# Antibody variants against an archaeal DNA-directed RNA polymerase

Target, DNA-directed RNA polymerase from Archaea (possibly a single domain): MVKPKVEILEKTKTSINIKITDYKDITLWGALVDKLRDLNAKAIYREENPLLNNLEVFVEVQDGDAVDAIKSCAKALYLDVDNIENQVTKKLK

Starting antibody Fv, numbered sequentially along each chain: VH: EVQLQQSGPELEKPGASVKISCKASGYTFTDYNMNWVKQSNGKSLEWIGNISSYDGSTSYNQKFKGRATLTVDKSSSTAYMQLKSLTSEDSAVYYCARLLLMPGAKDYWGQGTTLTVSS VL: DIQMTQSPASLSASVGETVTITCRASKNIFEFLAWYQQKQGKSPQLLVYNAKNLAEGVPSRFSGSGSGTQFSLKINSLQPEDFGSYYCQHLFNKPYTFGGGTKLEIK

Here is the predicted structure of the unmutated complex.
């Protein structure tokens, strides 16, 4: 499976707007946005067209780099998801 | 500047319900999630849950699920926490808060609301 | 749920001393840990985020360290205004649980 394609639509010193194409799991992006909002970042995602599997994500922080916030939250979610996958695999045995 | 102003002290009887408010100012209320924290005996801190001020979606600590209800009113920039079926164990100070991840930003806490439940 | 074990529960020290407070997570939380200070009668206030980074306005005599499951908050050259309570909190996944707290008293 090919990784999602990411395109930077706009970036400022404290914000980033990105477009994701070929992404199949919108639930993970919803979780990312929620975690960003939990931890004091402005974050929104929007499906452009469900038939094209295109998603826009906007993140803005009060200070610093929005990309660092995304990386931090994504790292936490990735590690949590990996644990869930391992538990499901065990159960199916 | 950013302020989270909570409603005043509450005195209640066991079995009653209480609703604590947290009015936000100095920022766009719908841009961030709101967290609620309980402090018992002036020491123990517990995360109750949080709510998106944008779409009202909630997450709860399992300990409080079913008894705590988090809501928001976008038009007044106010978050609410309701506790029902109160017991003396609910006597505590309750905080609303915006927690922090990034450099340069601050966390913001309400001043706390004292709830006393007496038999 | 991830449990946070904080020690000591209370600590007495003199002005000018160096103190260390520790926090242990029951599971790997990587760097996703915050430290708070709470003065009596006040709300908690962030000191350290992501285990090691000082929040804005926090004096450099405070430092955080650790990753994974073991974390420390160090206060060098203790000042009178440093007395109060200190808490760790993990921010890895929900619920975002706190340590039991450390009350720091000045001799």
């Amino acid at each position: 499976m090919v990784k999602p394609k990411v395109e930077i639509l706009e970036k400022t010193k404290t914000s980033i707007n990105i477009k994701i194409t070929d992404y199949k799991d919108i639930t993970l992006w919803g979780a990312l946005v929620d975690k960003l909002r939990d931890l004091n970042a402005k974050a929104i995602y929007r499906e452009e067209n469900p038939l094209l599997n295109n998603l826009e994500v906007f993140v803005e922080v009060q200070d610093g780099d929005a990309v660092d916030a995304i990386k931090s939250c994504a790292k936490a979610l990735y590690l949590d998801v990996d644990n869930i996958e391992n538990q499901v695999t065990k159960k199916l045995k | 500047e950013v302020q989270l102003q909570q409603s005043g002290p509450e005195l209640e009887k066991p079995g009653a319900s209480v609703k604590i408010s947290c009015k936000a100012s100095g920022y766009t209320f719908t841009d961030y999630n709101m967290n609620w924290v309980k402090q018992s005996n002036g020491k123990s801190l517990e995360w109750i849950g949080n709510i998106s001020s944008y779409d009202g979606s909630t997450s709860y600590n399992q300990k409080f699920k079913g008894r705590a209800t988090l809501t928001v009113d976008k038009s007044s920039s106010t978050a609410y926490m309701q506790l029902k079926s109160l017991t003396s164990e609910d006597s505590a100070v309750y905080y609303c808060a915006r927690l922090l991840l990034m450099p340069g930003a601050k966390d913001y806490w309400g001043q706390g609301t004292t709830l006393t439940v007496s038999s | 749920d991830i449990q946070m074990t904080q020690s000591p529960a209370s600590l007495s020290a003199s002005v000018g001393e160096t103190v260390t407070i520790t926090c242990r997570a029951s599971k790997n939380i990587f760097e996703f840990l915050a430290w708070y200070q709470q003065k009596q009668g006040k709300s908690p206030q962030l000191l350290v985020y992501n285990a090691k980074n000082l929040a804005e306005g926090v004096p450099s005599r405070f430092s955080g360290s650790g990753s994974g499951t073991q974390f420390s908050l160090k206060i060098n050259s203790l000042q009178p205004e440093d007395f109060g309570s200190y808490y760790c909190q993990h921010l890895f996944n929900k619920p975002y649980t706190f340590g039991g707290g450390t009350k720091l008293e000045i001799k």

All structures are computed, and every outcome rests on a predicted interface rather than a measurement.

## Heavy-chain leucine 99 to valine

In the starting design, the first template, heavy-chain Leu99 of CDR-H3 only grazes target Asp38, Leu39 and Asn40. Mutating it to valine is predicted to destabilize the complex. Valine grazes the same residues, but heavy-chain Lys106 loses its backbone hydrogen bond to target Asn40, so the shorter, branched side chain may disturb the loop.

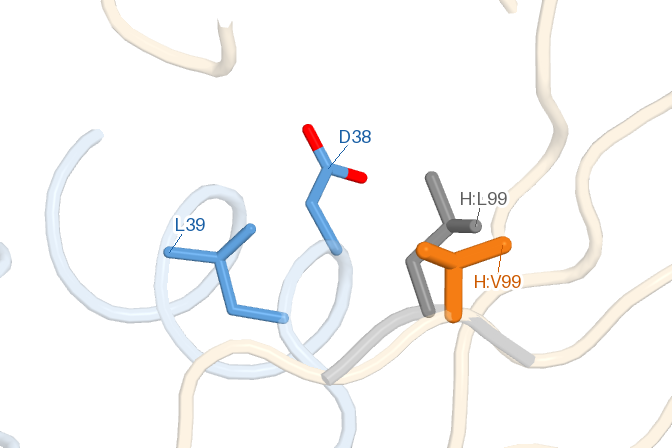
Heavy-chain leucine 99 to valine near target Asp38 and Leu39, with the old side chain gray, the new one orange and target residues blue. Only one of the repeated predictions is pictured each time, with dashes for its possible hydrogen bonds; the discussion ignores those that don't recur across predictions.

## Heavy-chain asparagine 33 to tyrosine and arginine 98 to tyrosine; light-chain phenylalanine 30 to isoleucine

Heavy-chain Asn33 of CDR-H1 hydrogen-bonds to target Asp34, Arg37 and Asp38. Heavy-chain Arg98 bonds to target Asn40, and light-chain Phe30 rests on target Leu79. With all three mutated, predicted binding is far weaker, and no reliable pose emerges. A bulky ring probably fits poorly into the polar network around Asn33, although the three effects cannot be separated.

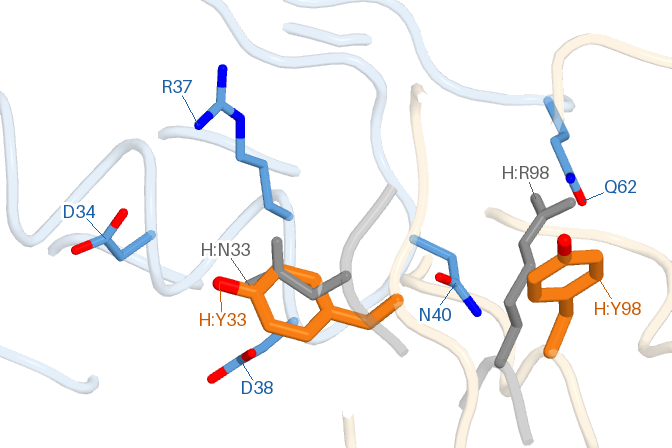
Heavy-chain asparagine 33 to tyrosine and arginine 98 to tyrosine, with target Asp34, Arg37, Asp38, Asn40 and Gln62.

## Heavy-chain arginine 98 to leucine

This variant alters only heavy-chain Arg98, which lies against target Asn40 and hydrogen-bonds to it. The predicted effect is neutral, and the template is kept. Leucine hardly reaches Asn40, but heavy-chain Tyr54 and Met102 gain packing on target Ile44 and Ala41, respectively, perhaps offsetting the lost bond.

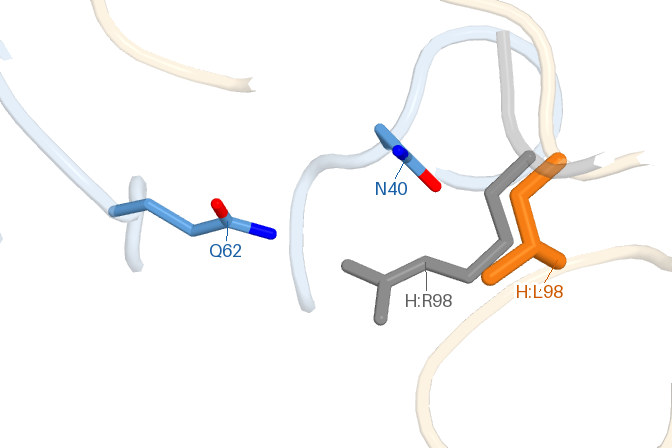
Heavy-chain arginine 98 to leucine, with target Asn40 and Gln62.

## Heavy-chain aspartate 31 to asparagine and asparagine 33 to aspartate

Heavy-chain Asp31 forms a salt bridge with target Lys42 and a backbone hydrogen bond to target Arg37, while heavy-chain Asn33 bonds to target Asp34, Arg37 and Asp38. Exchanging the two residues is predicted to destabilize the complex greatly, leaving the pose uncertain. The exchange removes the charge facing Lys42 and puts a carboxylate beside two target aspartates, and either could be costly.

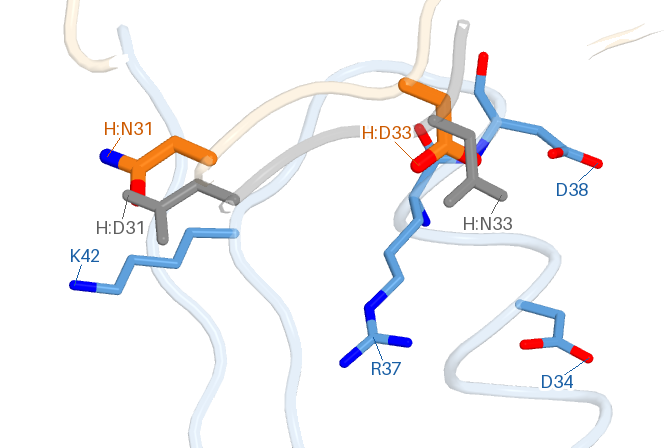
Heavy-chain aspartate 31 to asparagine and asparagine 33 to aspartate, with target Asp34, Arg37, Asp38 and Lys42.

## Heavy-chain serine 53 to tyrosine

Heavy-chain Ser53, in CDR-H2, makes only glancing contact with target Arg37. With tyrosine here, predicted binding is weaker. The variant cannot be placed with confidence, so crowding by the large ring is only a possible explanation.

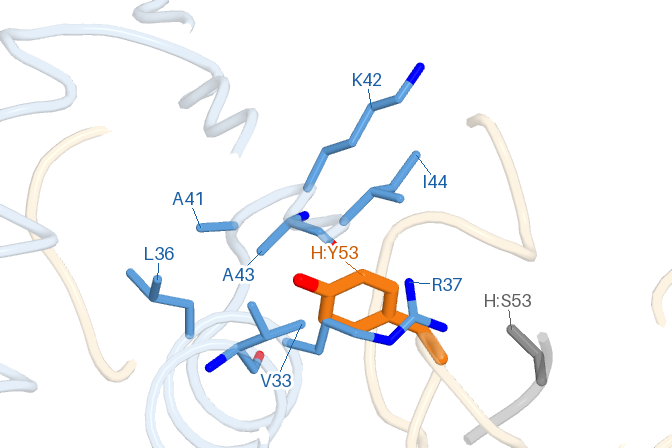
Heavy-chain serine 53 to tyrosine, overlaid on the template's pose, with target residues including Arg37, Lys42 and Ile44.

## Heavy-chain tyrosine 32 to phenylalanine and asparagine 33 to tyrosine

Heavy-chain Tyr32 lies against target Asn40, Ala41 and Lys42, next to heavy-chain Asn33 and its bonds to the target helix. The predicted effect of mutating both is strongly negative, with no dependable pose. Phenylalanine removes only a hydroxyl, so suspicion falls again on position 33, though that mutation is not tested alone.

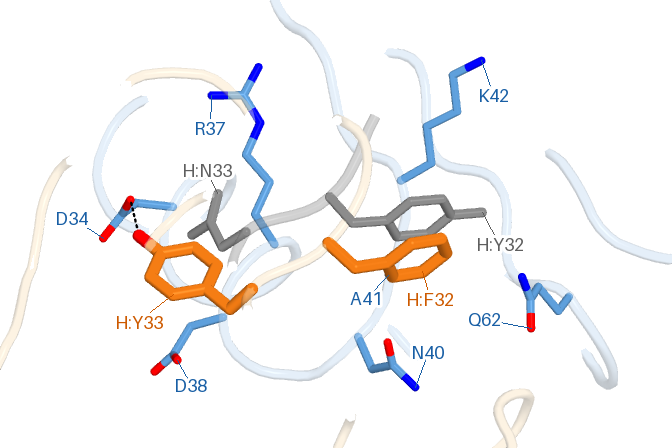
Heavy-chain tyrosine 32 to phenylalanine and asparagine 33 to tyrosine, with target residues including Asp34, Arg37, Asp38 and Asn40.

## Heavy-chain serine 53 to methionine and leucine 99 to isoleucine; light-chain phenylalanine 32 to isoleucine

Heavy-chain Ser53 and Leu99 only brush the target, whereas light-chain Phe32 packs against target Ala76. Together, the mutations make predicted binding much weaker, and the pose is unresolved. Added bulk at 53 and branching near the backbone at 99 echo earlier variants, but losing the light-chain ring may also matter.

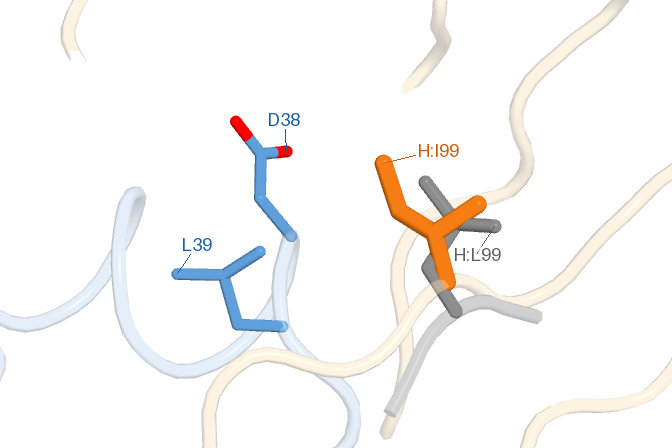
Heavy-chain leucine 99 to isoleucine, with target Asp38 and Leu39.

## Light-chain phenylalanine 30 to aspartate

Light-chain Phe30, in CDR-L1, rests on target Leu79. Aspartate in its place is predicted to stabilize the complex, and this variant becomes the template. Asp30 still touches Leu79 and takes over a salt bridge to target Lys75 from light-chain Glu31, while light-chain Tyr96 loses its hydrogen bond to target Lys35. A carboxylate probably suits the neighborhood of Lys75 better than a hydrophobic ring.

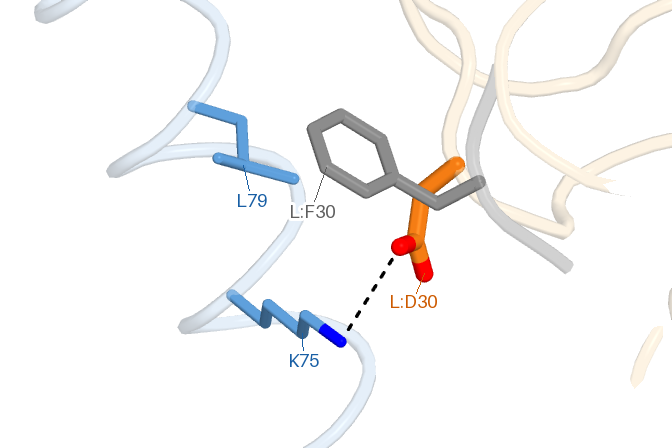
Light-chain phenylalanine 30 to aspartate, with target Lys75 and Leu79.

## Light-chain phenylalanine 92 to tyrosine

Light-chain Phe92 of CDR-L3 packs against target Ala76, Leu79 and Asp80, and its backbone bonds to target Lys35. Adding a hydroxyl has a negative predicted effect. Tyrosine keeps the Lys35 and Ala76 contacts and hydrogen-bonds to target Tyr78, but no longer packs on Leu79 or Asp80. Light-chain Asn93 also loses its packing on Asp80. The new bond apparently does not repay these losses.

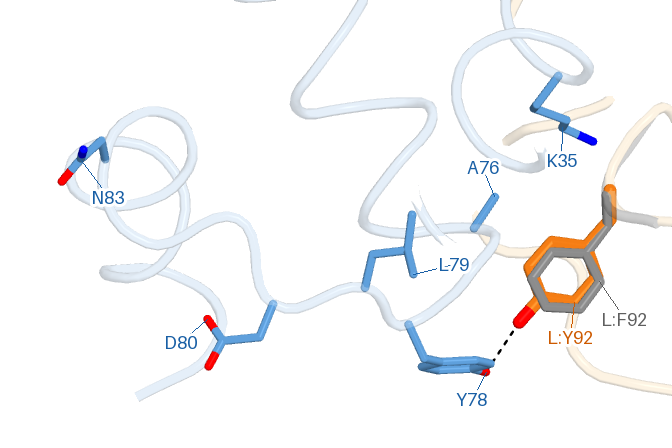
Light-chain phenylalanine 92 to tyrosine, with target residues including Ala76, Tyr78, Leu79 and Asp80.

## Heavy-chain tyrosine 32 to leucine and lysine 106 to serine; light-chain aspartate 30 to phenylalanine

Heavy-chain Tyr32 covers target Asn40 to Lys42, the heavy-chain Lys106 backbone bonds to Asn40, and light-chain Asp30 pairs with target Lys75. Predicted binding is far weaker for this variant, which has no trustworthy pose. Restoring Phe30 undoes an earlier gain, but the starting design has a defined pose with that residue, so the heavy-chain mutations probably contribute.

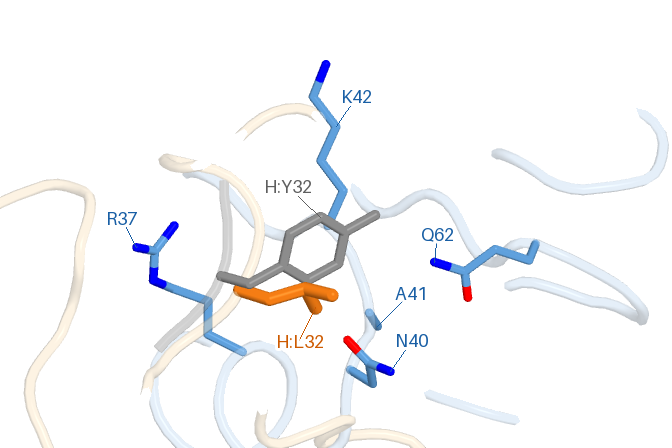
Heavy-chain tyrosine 32 to leucine, overlaid on the template's pose, with target Arg37, Asn40, Ala41, Lys42 and Gln62.

## Heavy-chain tyrosine 54 to phenylalanine and lysine 106 to phenylalanine; light-chain phenylalanine 92 to tyrosine

Heavy-chain Tyr54 skims target Arg37 and Ile44, heavy-chain Lys106 bonds through its backbone to target Asn40, and light-chain Phe92 sits on target Ala76, Leu79 and Asp80. The combination is predicted to destabilize the complex severely, and its placement is uncertain. Tyr92 alone carries a smaller penalty, which suggests a further cost from the heavy chain.

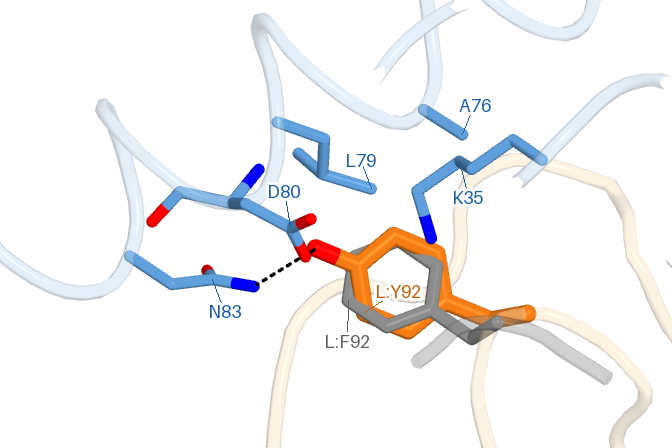
Light-chain phenylalanine 92 to tyrosine, with target Lys35, Ala76, Leu79, Asp80 and Asn83.

## Heavy-chain lysine 106 to phenylalanine

Here the only mutation is at heavy-chain Lys106, whose contact with target Asn40 runs through the backbone. The predicted effect is strongly negative, again without a reliable pose, so this mutation could account for much of the preceding result. Direct contacts do not explain it, since phenylalanine has the same backbone groups. The ring may instead alter the shape of CDR-H3.

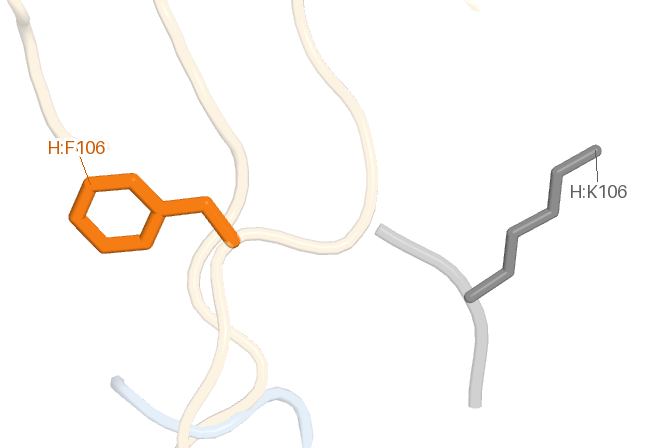
Heavy-chain lysine 106 to phenylalanine, overlaid on the template's pose, with no target residue near enough to draw.

## Heavy-chain methionine 102 to phenylalanine and alanine 105 to glycine

In CDR-H3, heavy-chain Met102 packs against target Leu39 and Ala69, and heavy-chain Ala105 against target Gln62. Predicted binding is stronger, and both mutations enter the template. Phe102 keeps methionine's partners and adds target Leu36, Ala41 and Cys73, while Gly105 only grazes target Asn40 and Gln62. Heavy-chain Leu101 gains a backbone hydrogen bond with Leu39, and light-chain Asp30 loses its packing on target Leu79. The ring plausibly fills a hydrophobic pocket more completely, but glycine may also help the loop settle.

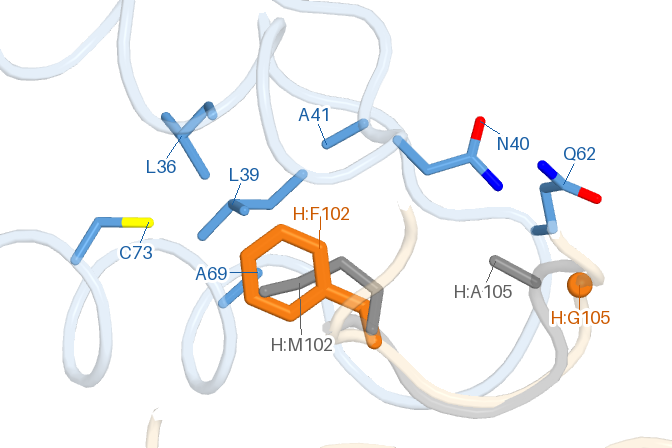
Heavy-chain methionine 102 to phenylalanine and alanine 105 to glycine, with target residues including Leu36, Leu39, Gln62, Ala69 and Cys73.

## Heavy-chain leucine 100 to glutamine

Heavy-chain Leu100 lies against target Asn40. Glutamine leaves predicted binding essentially unchanged and is not carried forward. It keeps the packing and adds a hydrogen bond to Asn40, and light-chain Asp30 regains contact with target Leu79. The bond may merely repay the cost of taking an amide out of water.

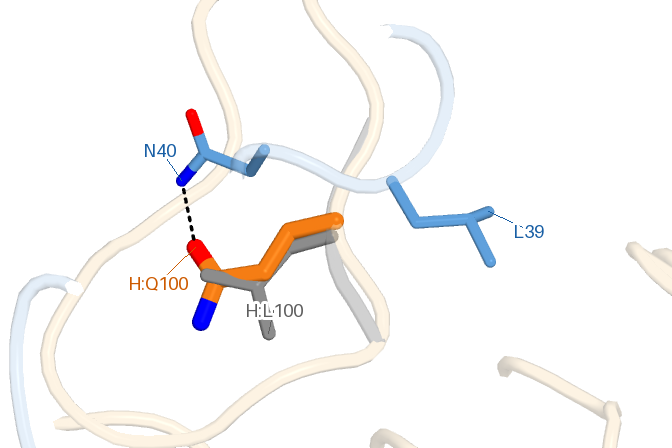
Heavy-chain leucine 100 to glutamine, with target Leu39 and Asn40.

## Heavy-chain aspartate 31 to asparagine and glycine 105 to valine

Heavy-chain Asp31 pairs with target Lys42 and bonds through its backbone to target Arg37, while heavy-chain Gly105 brushes target Asn40 and Gln62. The two mutations are predicted to destabilize the complex. Asn31 retains only packing on Lys42, and Val105 just reaches Gln62. Heavy-chain Thr30 and Asn33 each lose a bond to Arg37, and heavy-chain Leu101 loses its bond to target Leu39, although heavy-chain Tyr54 and light-chain Asp30 gain packing. Either the lost charge or a stiffer CDR-H3 could be responsible.

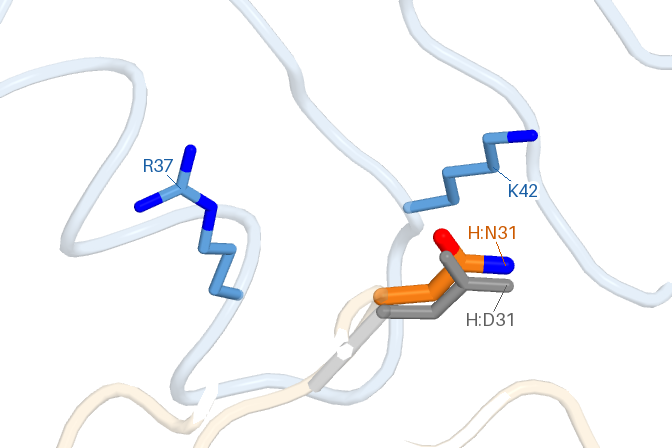
Heavy-chain aspartate 31 to asparagine, with target Arg37 and Lys42.

## Heavy-chain serine 53 to proline, proline 103 to glycine and glycine 104 to aspartate

Heavy-chain Ser53 grazes target Arg37, heavy-chain Pro103 shares a backbone hydrogen bond with target Asp63, and heavy-chain Gly104 skims target Gln62 and Asp63. The predicted effect is positive, and all three mutations are kept. Pro53 makes no stable target contact and Gly103 only light ones, while Asp104 packs against Gln62.

Elsewhere in the heavy chain, Tyr32 gains a hydrogen bond to target Gln62, the Phe102 backbone gains one to target Asn40, and Tyr54 packs on target Arg37. Thr30, Asp31 and Asn33 each lose a bond to Arg37, so those bonds appear dispensable. Moving the flexible glycine may let CDR-H3 seat better, but no mutation can be credited individually.

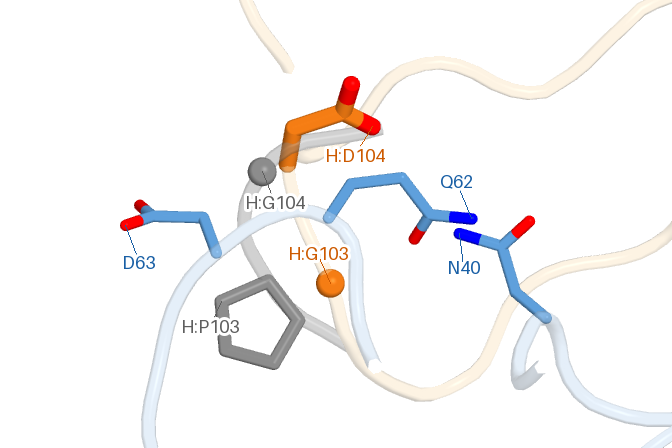
Heavy-chain proline 103 to glycine and glycine 104 to aspartate, with target Asn40, Gln62 and Asp63.

## The final design

This last template is the best design overall, with a confidently modelled interface and predicted binding far stronger than at the start. It carries light-chain Asp30 and heavy-chain Pro53, Phe102, Gly103, Asp104 and Gly105.

Final sequence: VH: EVQLQQSGPELEKPGASVKISCKASGYTFTDYNMNWVKQSNGKSLEWIGNISPYDGSTSYNQKFKGRATLTVDKSSSTAYMQLKSLTSEDSAVYYCARLLLFGDGKDYWGQGTTLTVSS VL: DIQMTQSPASLSASVGETVTITCRASKNIDEFLAWYQQKQGKSPQLLVYNAKNLAEGVPSRFSGSGSGTQFSLKINSLQPEDFGSYYCQHLFNKPYTFGGGTKLEIK

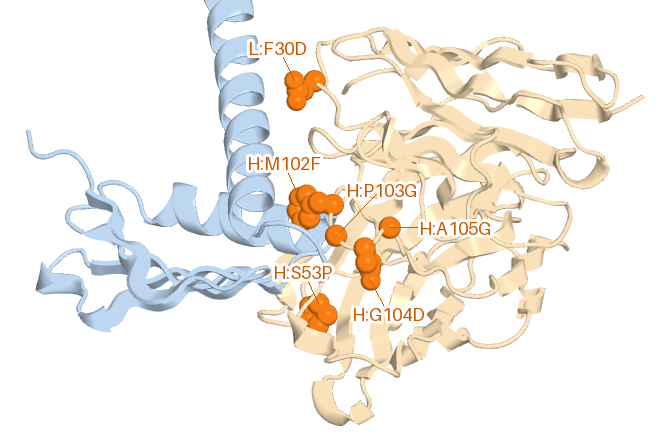
The whole final complex, with the target pale blue, the binder pale orange and side chains that differ from the start as orange spheres.

## What the target wants from a binder

The predictions favor a hydrophobic anchor flanked by polar contacts. At heavy-chain 102, an aromatic ring suits the pocket formed by target Leu36, Leu39, Ala41, Val61, Ala69 and Cys73, with glycines nearby at heavy-chain 103 and 105. Target Asp34 and Asp38 are met by a small neutral amide at heavy-chain 33, supported by heavy-chain Asn50 and light-chain Lys94 and Tyr96, although these three are never varied. Heavy-chain Tyr32 covers target Asn40 and Ala41 and bonds to Gln62.

On the light chain, the predictions favor a carboxylate at 30, facing target Lys75, and phenylalanine over tyrosine at 92, against target Ala76, Leu79 and Asp80. Heavy-chain 98 tolerates leucine and 100 tolerates glutamine, so side-chain bonds to target Asn40 seem to add little.

The predictions disfavor heavy-chain tyrosine at 53, valine at 99 and phenylalanine at 106, even though the original side chains have little contact with the target. Replacing heavy-chain Asn33, or removing the charge of heavy-chain Asp31, also looks unwise, though that evidence comes only from combined mutations.